Student: The target is bacterial small ribosomal subunit protein bS18: MDTVRIADNRTRGRRKCYFCQNPAIKITYKDPLRLKRYLTPRGKIVSRFKTRVCSRHQKLLTTAIKKARILAILPFVNREL

The starting antibody Fv, numbered sequentially along each chain, is: VH: QVQLQQSDAELVKPGASVKISCKASGYTYTNYVIHWVKQKPEQGLEWIGYIIPSNGETKYNEKFKGKATLTADKSSSTAYMQLNSLTSEDSAVYFCKMNPKTYWGQGTTLTVSS VL: DIVMTQSQKFMSTSLGNRVSVTCKASQNVSYAVAWFQQKPGQSPKTLIYSVTKRKSGVPDRFTGSGSGTDFTLTINNVQSEDLAEYFCQQYLDEPETFGGGTKLEIK

Predicted starting complex, target first:
């Protein structure tokens, strides 16, 4: 039995990506609270299909998250420093 | 297990340059950053900048641009800080520090004397 | 630059007491605040990161708290080996900056 609900993406001329709809919002390693929204509880980067973020913005998120981790602003996979 | 070993203390003349090393060992991460921090006697800590050895990316405190140059040799797991045009104001203990695992080197004392 | 201010440069206490070292940031630094202990002639030692998280091997009598711009390191049941200088640091924005330090004396 399928217990997962996948919403259909409808095209009304424009994209459904949150960042495409909000271009003034910058994806930066200096905003850990925003980046944290795109991590699982264990700290893994969430698939773009679950967050509905386009591939361009997903790449920017991944880059920002990786930098935040090496600067210790975000943890790797909820591991203790 | 993780150890940051810095080069020995230096006594140098004004106007000279010095290159301080920071060798990482006992380390299991493939991606990390090395920060450099200055501490003068009876004073606080000043952040100089960082280098990401895997890609050579650096960031500098504006106060140290032109004074400090950060490099790394990935094959030897060693980061370097070169200090140029030394003056007595550069006399300090210099630390390297690793992130995300927070480890500090033992410090390198630099004395610039006429 | 983000200024980290430790208003008390010196603190004196007795063994077993509770002391609190404070640190104020000039702007919001999210959770990117650390506390260091430094004994004379030694390199700094990390006690607390992410405001409240104790680094492995640090006794549980060290606790961190705070939010926004106001942060506190609390040392419960002060021991003789706690004679040291304590620094806060923000590492959210470059240049990373440290507080001026608080020297703890044990009388």
């Amino acid at each position: 039995m399928d217990t997962v609900r996948i919403a259909d993406n409808r095209t009304r001329g424009r994209r459904k990506c949150y960042f495409c709809q909000n271009p003034a919002i910058k994806i930066t390693y200096k905003d850990p609270l925003r980046l944290k929204r795109y991590l699982t509880p264990r700290g893994k980067i969430v698939s773009r299909f679950k967050t509905r973020v386009c591939s361009r913005h997903q790449k920017l998120l991944t880059t920002a998250i990786k930098k935040a981790r090496i600067l210790a602003i975000l943890p790797f996979v909820n591991r203790e420093l | 297990q993780v150890q940051l070993q810095q080069s020995d203390a230096e006594l140098v003349k004004p106007g000279a340059s010095v290159k301080i090393s920071c060798k990482a060992s006992g380390y299991t991460y493939t991606n990390y950053v090395i920060h450099w921090v200055k501490q003068k006697p009876e004073q606080g800590l000043e952040w100089i900048g960082y280098i990401i050895p895997s890609n050579g990316e650096t960031k500098y405190n504006e106060k140290f641009k032109g004074k400090a140059t950060l490099t790394a040799d990935k094959s030897s797991s060693t980061a370097y800080m070169q200090l140029n045009s030394l003056t007595s104001e550069d006399s300090a203990v210099y630390f390297c520090k690793m992130n995300p695992k927070t480890y500090w080197g033992q410090g390198t004392t630099l004395t610039v004397s006429s | 630059d983000i200024v980290m201010t430790q208003s008390q440069k010196f603190m004196s206490t007795s063994l077993g007491n509770r002391v609190s070292v404070t640190c104020k940031a000039s702007q919001n630094v999210s959770y990117a605040v650390a506390w260091f202990q430094q004994k004379p002639g030694q390199s700094p030692k990390t006690l607390i990161y992410s405001v409240t998280k104790r680094k492995s091997g640090v006794p549980d009598r060290f606790t961190g708290s705070g939010s926004g711009t106001d942060f506190t390191l609390t040392i419960n049941n002060v021991q003789s080996e706690d004679l040291a200088e304590y620094f806060c640091q923000q590492y959210l924005d470059e240049p990373e900056t440290f507080g001026g330090g608080t020297k703890l004396e044990i009388k």

How does it sit?

Tutor: Every structure and binding effect here is computed, not measured. Heavy Asn31, Val33, Tyr50 and Pro100 gather around the target's helical Ile70 and Leu71, while heavy Tyr50 and Glu57 engage its Lys67. Light CDR3 covers target Tyr29, Lys30, Pro32, Ala72 and Ile73, with light Asp93 and Glu94 forming salt bridges to Lys30.

Student: Heavy Val33 rests on target Ile70 and Leu71, and light Tyr49 hydrogen-bonds to target Leu81's backbone. Is heavy Val33Gln + light Tyr49Phe predicted to bind more strongly or weakly?

Tutor: Far more weakly, with no reliable placement. Glutamine brings polarity to a greasy patch and phenylalanine lacks the hydroxyl; either might matter.

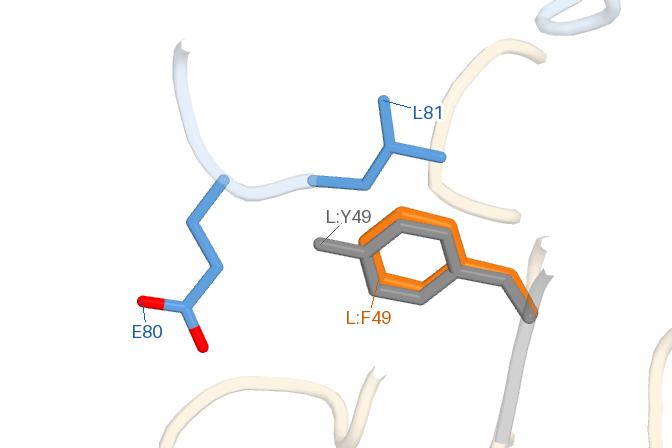
Light Tyr49Phe overlaid on the earlier pose near target Glu80 and Leu81, with old side chains gray, new ones orange and the target blue. Dashes in these pictures mark polar contacts in a single prediction; the discussion ignores those that don't recur across predictions.

Student: Heavy Asn99, in CDR3, touches target Ala72. Which way does predicted affinity move with Asn99Thr?

Tutor: Upward, making this the running best. Threonine hydrogen-bonds to target Ile70's backbone, probably anchoring the loop. Heavy Lys101 takes over from light Tyr49 against target Leu81.

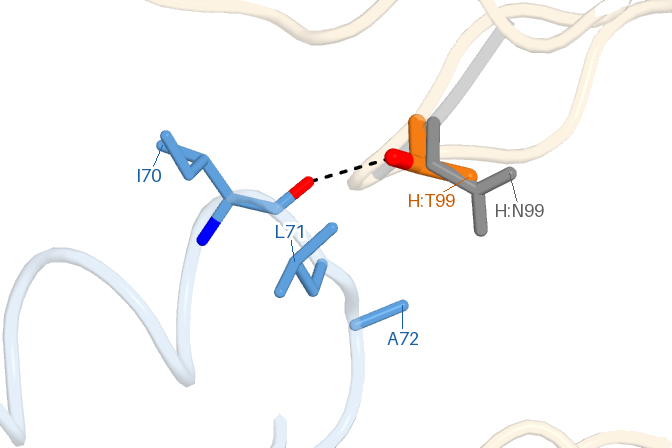
Heavy Asn99Thr beside target Ile70, Leu71 and Ala72.

Student: Heavy Ile52 and Pro100 both contact target Ile70, and the proline also meets Ala72 and Phe76. Is heavy Ile52Arg + Pro100Ala predicted stronger, weaker or unchanged?

Tutor: Much weaker, and its position is uncertain. Adding charge and removing the ring may both spoil the hydrophobic cover over Ile70.

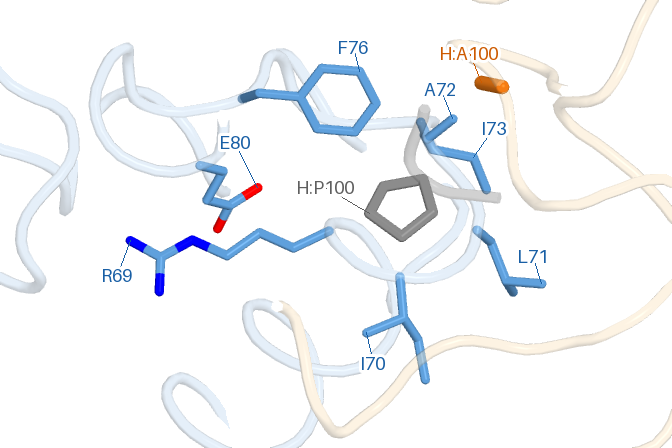
Heavy Pro100Ala overlaid on the earlier pose near target Ile70, Ala72 and Phe76.

Student: In light CDR1, Ser30 grazes target Pro32 and Leu33, while Ala32 has no lasting contact. Does light Ser30Ala + Ala32Val tighten or loosen modelled binding?

Tutor: It appears to tighten it, and becomes the running best. Light Ala30 makes no consistent contact, but Val32 reaches target Ile73, whose backbone gains a hydrogen bond from light Tyr31. Valine may fill a gap, though the swaps aren't separated.

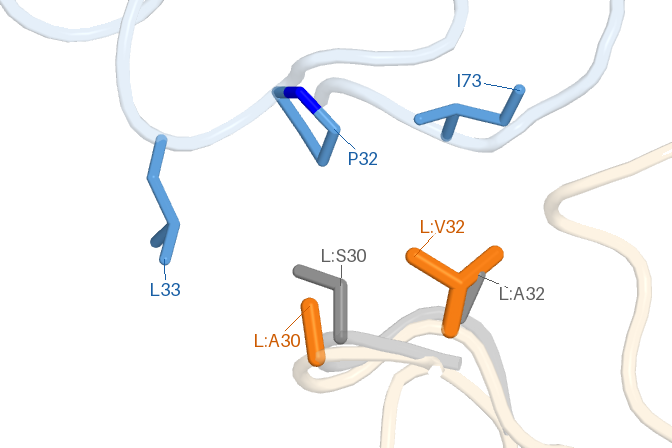
Light Ser30Ala + Ala32Val near target Pro32, Leu33 and Ile73.

Student: Heavy Glu57 pairs with target Lys67, and light Leu92 lies against target Lys30 and Pro32. Is heavy Glu57Gln + light Leu92Pro likely to hurt?

Tutor: Yes, badly, in the prediction, and no dependable pose emerges. Glutamine cannot form the salt bridge, and proline could distort light CDR3.

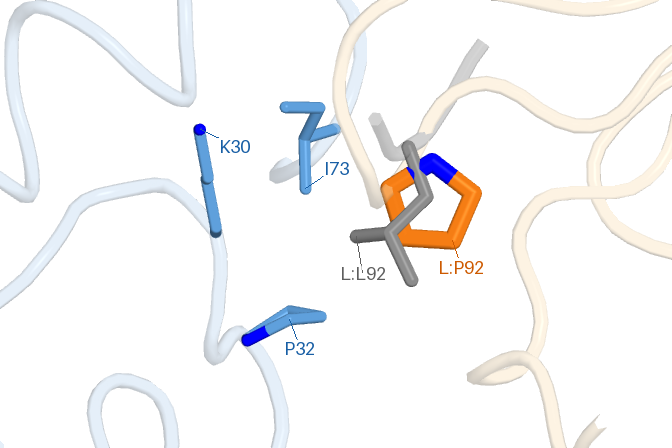
Light Leu92Pro near target Lys30, Pro32 and Ile73.

Student: Heavy Thr99 bonds to target Ile70's backbone, next to heavy Pro100's packing. Would heavy Thr99Leu + Pro100Met give a stronger or weaker predicted binder?

Tutor: Weaker. Both new side chains merely brush the target, and heavy Tyr50 loses its bond to target Lys67. Larger hydrophobic groups apparently cannot replace the hydroxyl and compact ring.

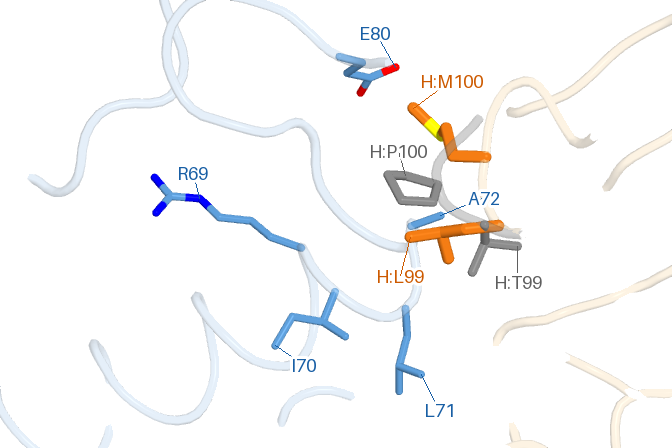
Heavy Thr99Leu + Pro100Met near target Ile70, Leu71 and Ala72, with the old binder overlaid on the new pose.

Student: Light Tyr31 lies along target Pro32, Leu33 and Lys36 and bonds to Ile73's backbone; heavy Pro100 covers target Ile70, Ala72 and Phe76. Where does computed affinity go with heavy Pro100Ala + light Tyr31Ser?

Tutor: Downward. Serine loses touch, alanine only skims target Ala72, and heavy Thr99's hydrogen bond disappears. Both replacements seem too small.

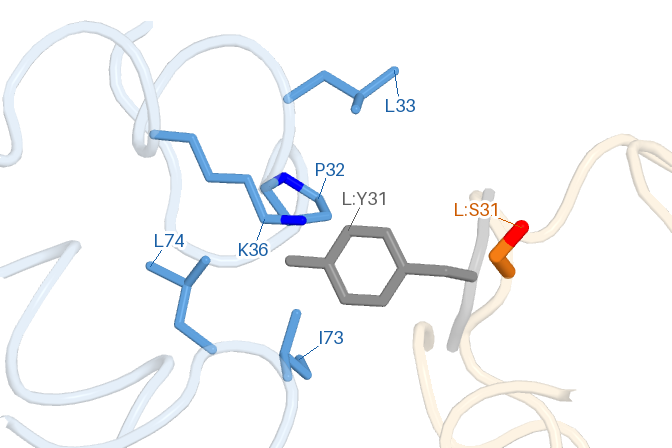
Light Tyr31Ser near target Pro32, Leu33, Lys36 and Ile73.

Student: Heavy Ile52 meets target Ile70, and light Leu92 meets target Lys30 and Pro32. How would you sort heavy Ile52Gly + light Leu92Tyr: predicted stronger, weaker or unchanged?

Tutor: Far weaker. Tyrosine keeps Pro32 and bonds to Lys30's backbone, but glycine offers no packing. Heavy Val33 loses target Leu71 and heavy Tyr50 its Lys67 bond, suggesting the heavy chain's grip slackens.

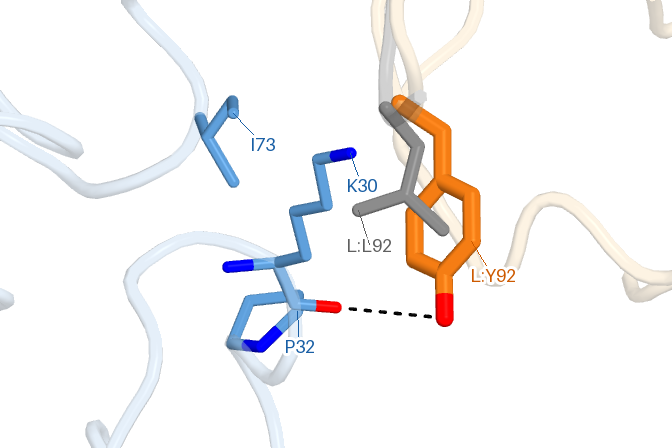
Light Leu92Tyr beside target Lys30, Pro32 and Ile73.

Student: Back to heavy Pro100, on target Ile70, and light Tyr31, along the Pro32 helix. Does heavy Pro100Leu + light Tyr31Met tighten or loosen predicted binding?

Tutor: It seems to loosen it greatly. The pose shifts, leucine finds no stable contact, and methionine retains only target Leu33. The original rings' shapes probably matter beyond their greasiness.

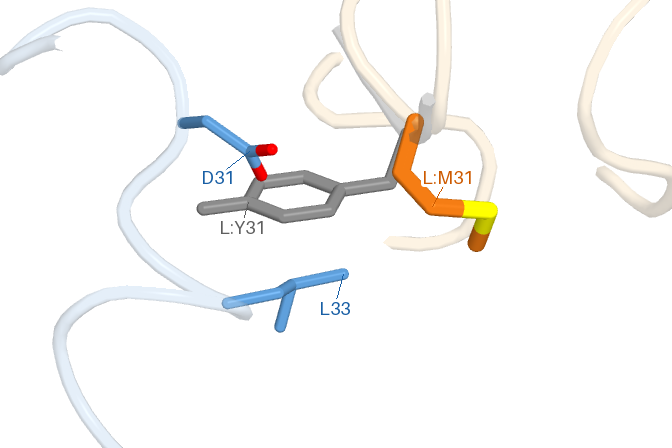
Light Tyr31Met near target Asp31 and Leu33, with the old binder overlaid on the new pose.

Student: Neither heavy Thr102, in CDR3, nor light Val51, in CDR2, consistently touches the target. Is heavy Thr102Leu + light Val51Ala expected to hurt?

Tutor: No, it should help, and it becomes the running best. Leucine grazes target Ala72, alanine stays clear, and heavy Thr99 now also rests on target Leu71. The loops may settle better, but these contacts explain little.

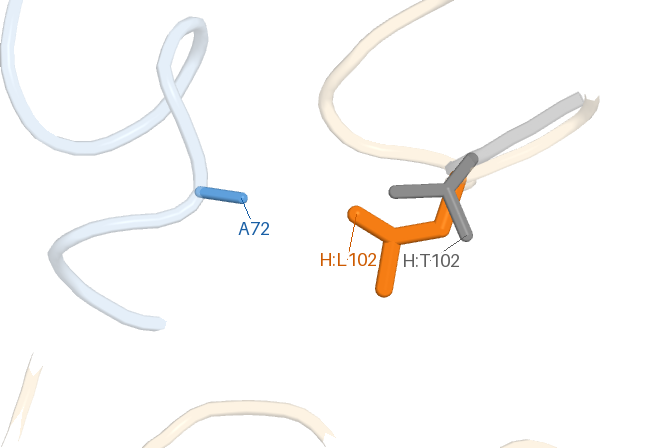
Heavy Thr102Leu near target Ala72.

Student: Light Tyr91 sits on target Ala72 and Ile73, and light Leu92 on target Lys30 and Pro32. Is light Tyr91Met + Leu92Ile stronger or weaker in the model?

Tutor: Neither; it's comparable, so the running best stays. Isoleucine preserves leucine's contacts, probably through similar size and chemistry, while methionine touches tyrosine's partners only lightly.

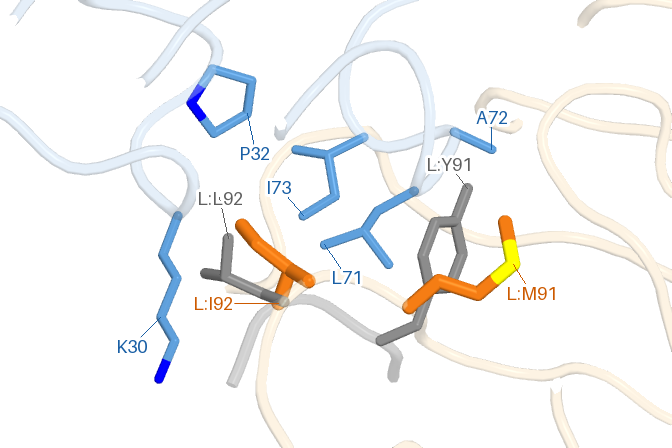
Light Tyr91Met + Leu92Ile near target Lys30, Pro32, Ala72 and Ile73.

Student: Heavy Pro53, in CDR2, has no regular target partner. Which way does predicted affinity move with Pro53Met?

Tutor: It stays about level, and the swap isn't kept. Methionine doesn't engage the target either.

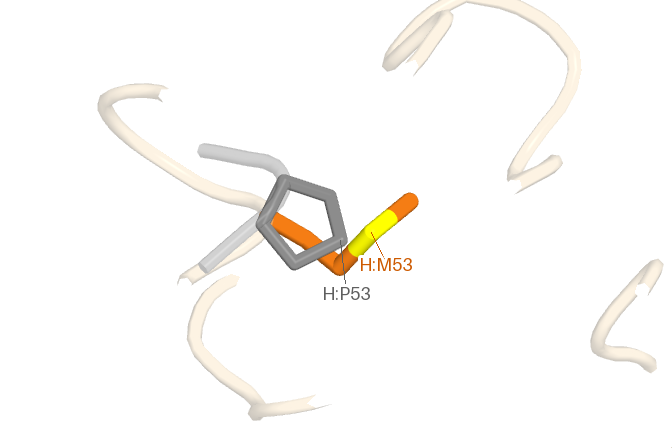
Heavy Pro53Met, with no target residue close enough to draw.

Student: Heavy Thr99 holds target Ile70 and Leu71, and light Tyr91 covers target Ala72 and Ile73. Does heavy Thr99Phe + light Tyr91Ile come out stronger, weaker or unchanged in prediction?

Tutor: Much weaker. Phenylalanine contacts Leu71 and Ala72 without the backbone bond, and isoleucine scarcely reaches the target. Heavy Pro100 loses Ile70 and Ala72, perhaps crowded out by the new ring.

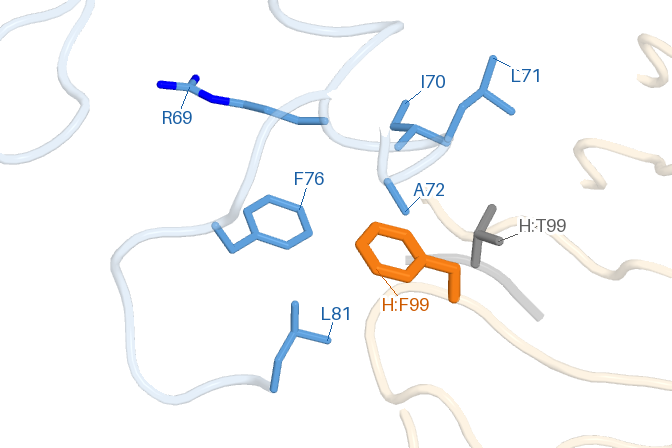
Heavy Thr99Phe near target Ile70, Leu71, Ala72 and Phe76.

Student: Light Leu92 touches target Lys30 and Pro32; light Glu94 hydrogen-bonds to target Tyr29 and pairs with Lys30. Does light Leu92Gln + Glu94Pro tighten or loosen modelled binding?

Tutor: It appears to loosen it. Both still touch Lys30, and glutamine bonds to its backbone, but that probably cannot repay losing Pro32, Tyr29 and the salt bridge.

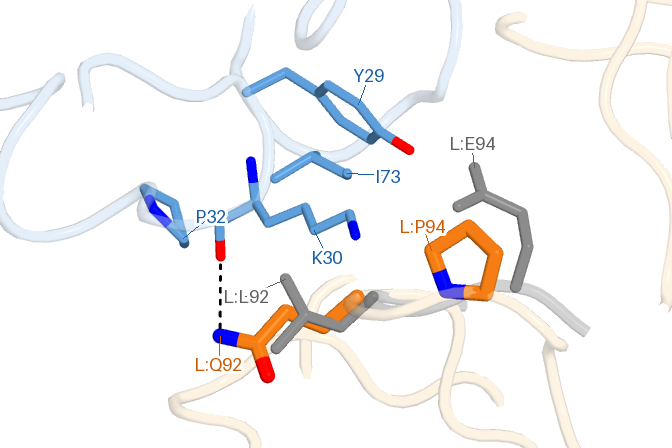
Light Leu92Gln + Glu94Pro beside target Tyr29, Lys30 and Pro32.

Student: Light Glu96, in CDR3, makes no persistent target contact. Is Glu96His predicted to hurt?

Tutor: No, binding probably stays the same, as does the running best. Histidine also finds no partner, so this charge seems dispensable.

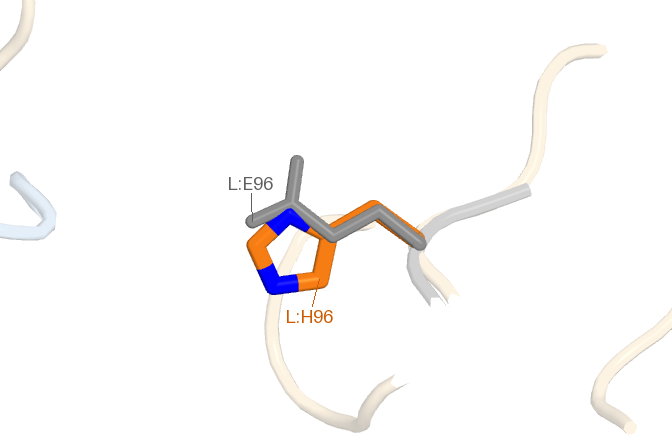
Light Glu96His, with no target residue near enough to show.

Student: Light Thr52, in CDR2, also lacks a regular contact. Is Thr52Ser a stronger or weaker predicted binder?

Tutor: Neither, and it isn't carried forward. Serine stays off the target. Light Tyr49 regains its bond to target Leu81's backbone, without evident benefit.

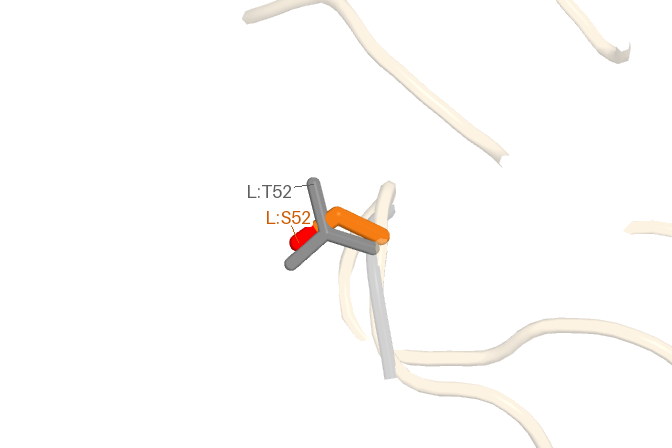
Light Thr52Ser, with no target residue within drawing range.

Student: Heavy Thr99 contacts target Ile70 and Leu71, and light Leu92 contacts target Lys30 and Pro32. Where does predicted affinity go with heavy Thr99Trp + light Leu92Gln?

Tutor: Sharply downward. The binder sits differently, with tryptophan against target Tyr29, Lys30, Leu71 and Ile73, and glutamine against target Lys26. Tryptophan is plausibly too bulky for the earlier fit.

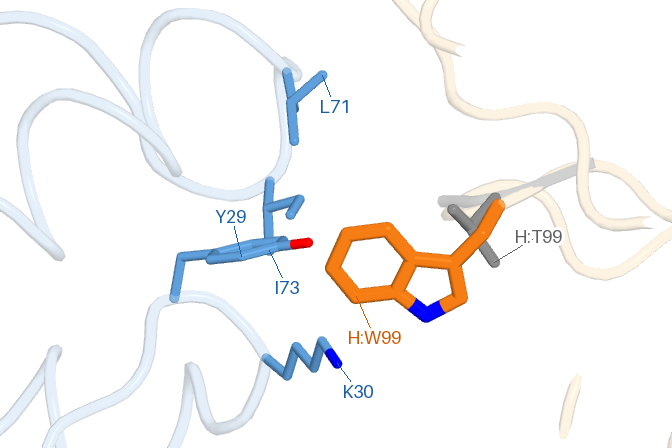
Heavy Thr99Trp near target Tyr29, Lys30, Leu71 and Ile73, with the old binder overlaid on the new pose.

Student: Which design is best overall?

Tutor: The one carrying heavy Asn99Thr + Thr102Leu and light Ser30Ala + Ala32Val + Val51Ala. It is predicted to bind far better than the start, with a confidently modelled interface: VH: QVQLQQSDAELVKPGASVKISCKASGYTYTNYVIHWVKQKPEQGLEWIGYIIPSNGETKYNEKFKGKATLTADKSSSTAYMQLNSLTSEDSAVYFCKMTPKLYWGQGTTLTVSS VL: DIVMTQSQKFMSTSLGNRVSVTCKASQNVAYVVAWFQQKPGQSPKTLIYSATKRKSGVPDRFTGSGSGTDFTLTINNVQSEDLAEYFCQQYLDEPETFGGGTKLEIK

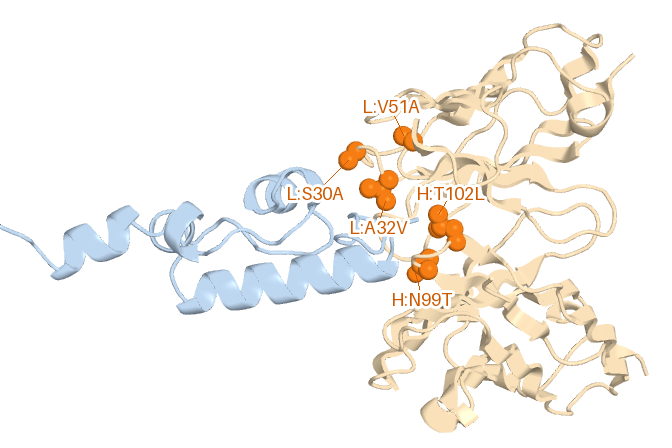
The final complex, with the target pale blue, the binder pale orange and the changed side chains as orange spheres.

Student: What does this target want from a binder?

Tutor: The predictions favor close hydrophobic cover of target Ile70 through Ile73, from heavy Val33, Ile52 and Pro100 and light Val32 and Tyr91. They also favor hydrogen bonds to that stretch's backbone, from a small heavy Thr99 and from light Tyr31, whose ring lines the Pro32 helix.

On the flanks, they favor acids facing the lysines: heavy Glu57, supported by Tyr50, at target Lys67, and light Asp93 and Glu94 at target Lys30. Light position 92 suits leucine or isoleucine.

They disfavor bulk at heavy 99, replacing heavy Pro100 or light Tyr31, and stripping away hydrophobic cover or salt bridges. Those warnings come from paired swaps, so individual blame remains uncertain.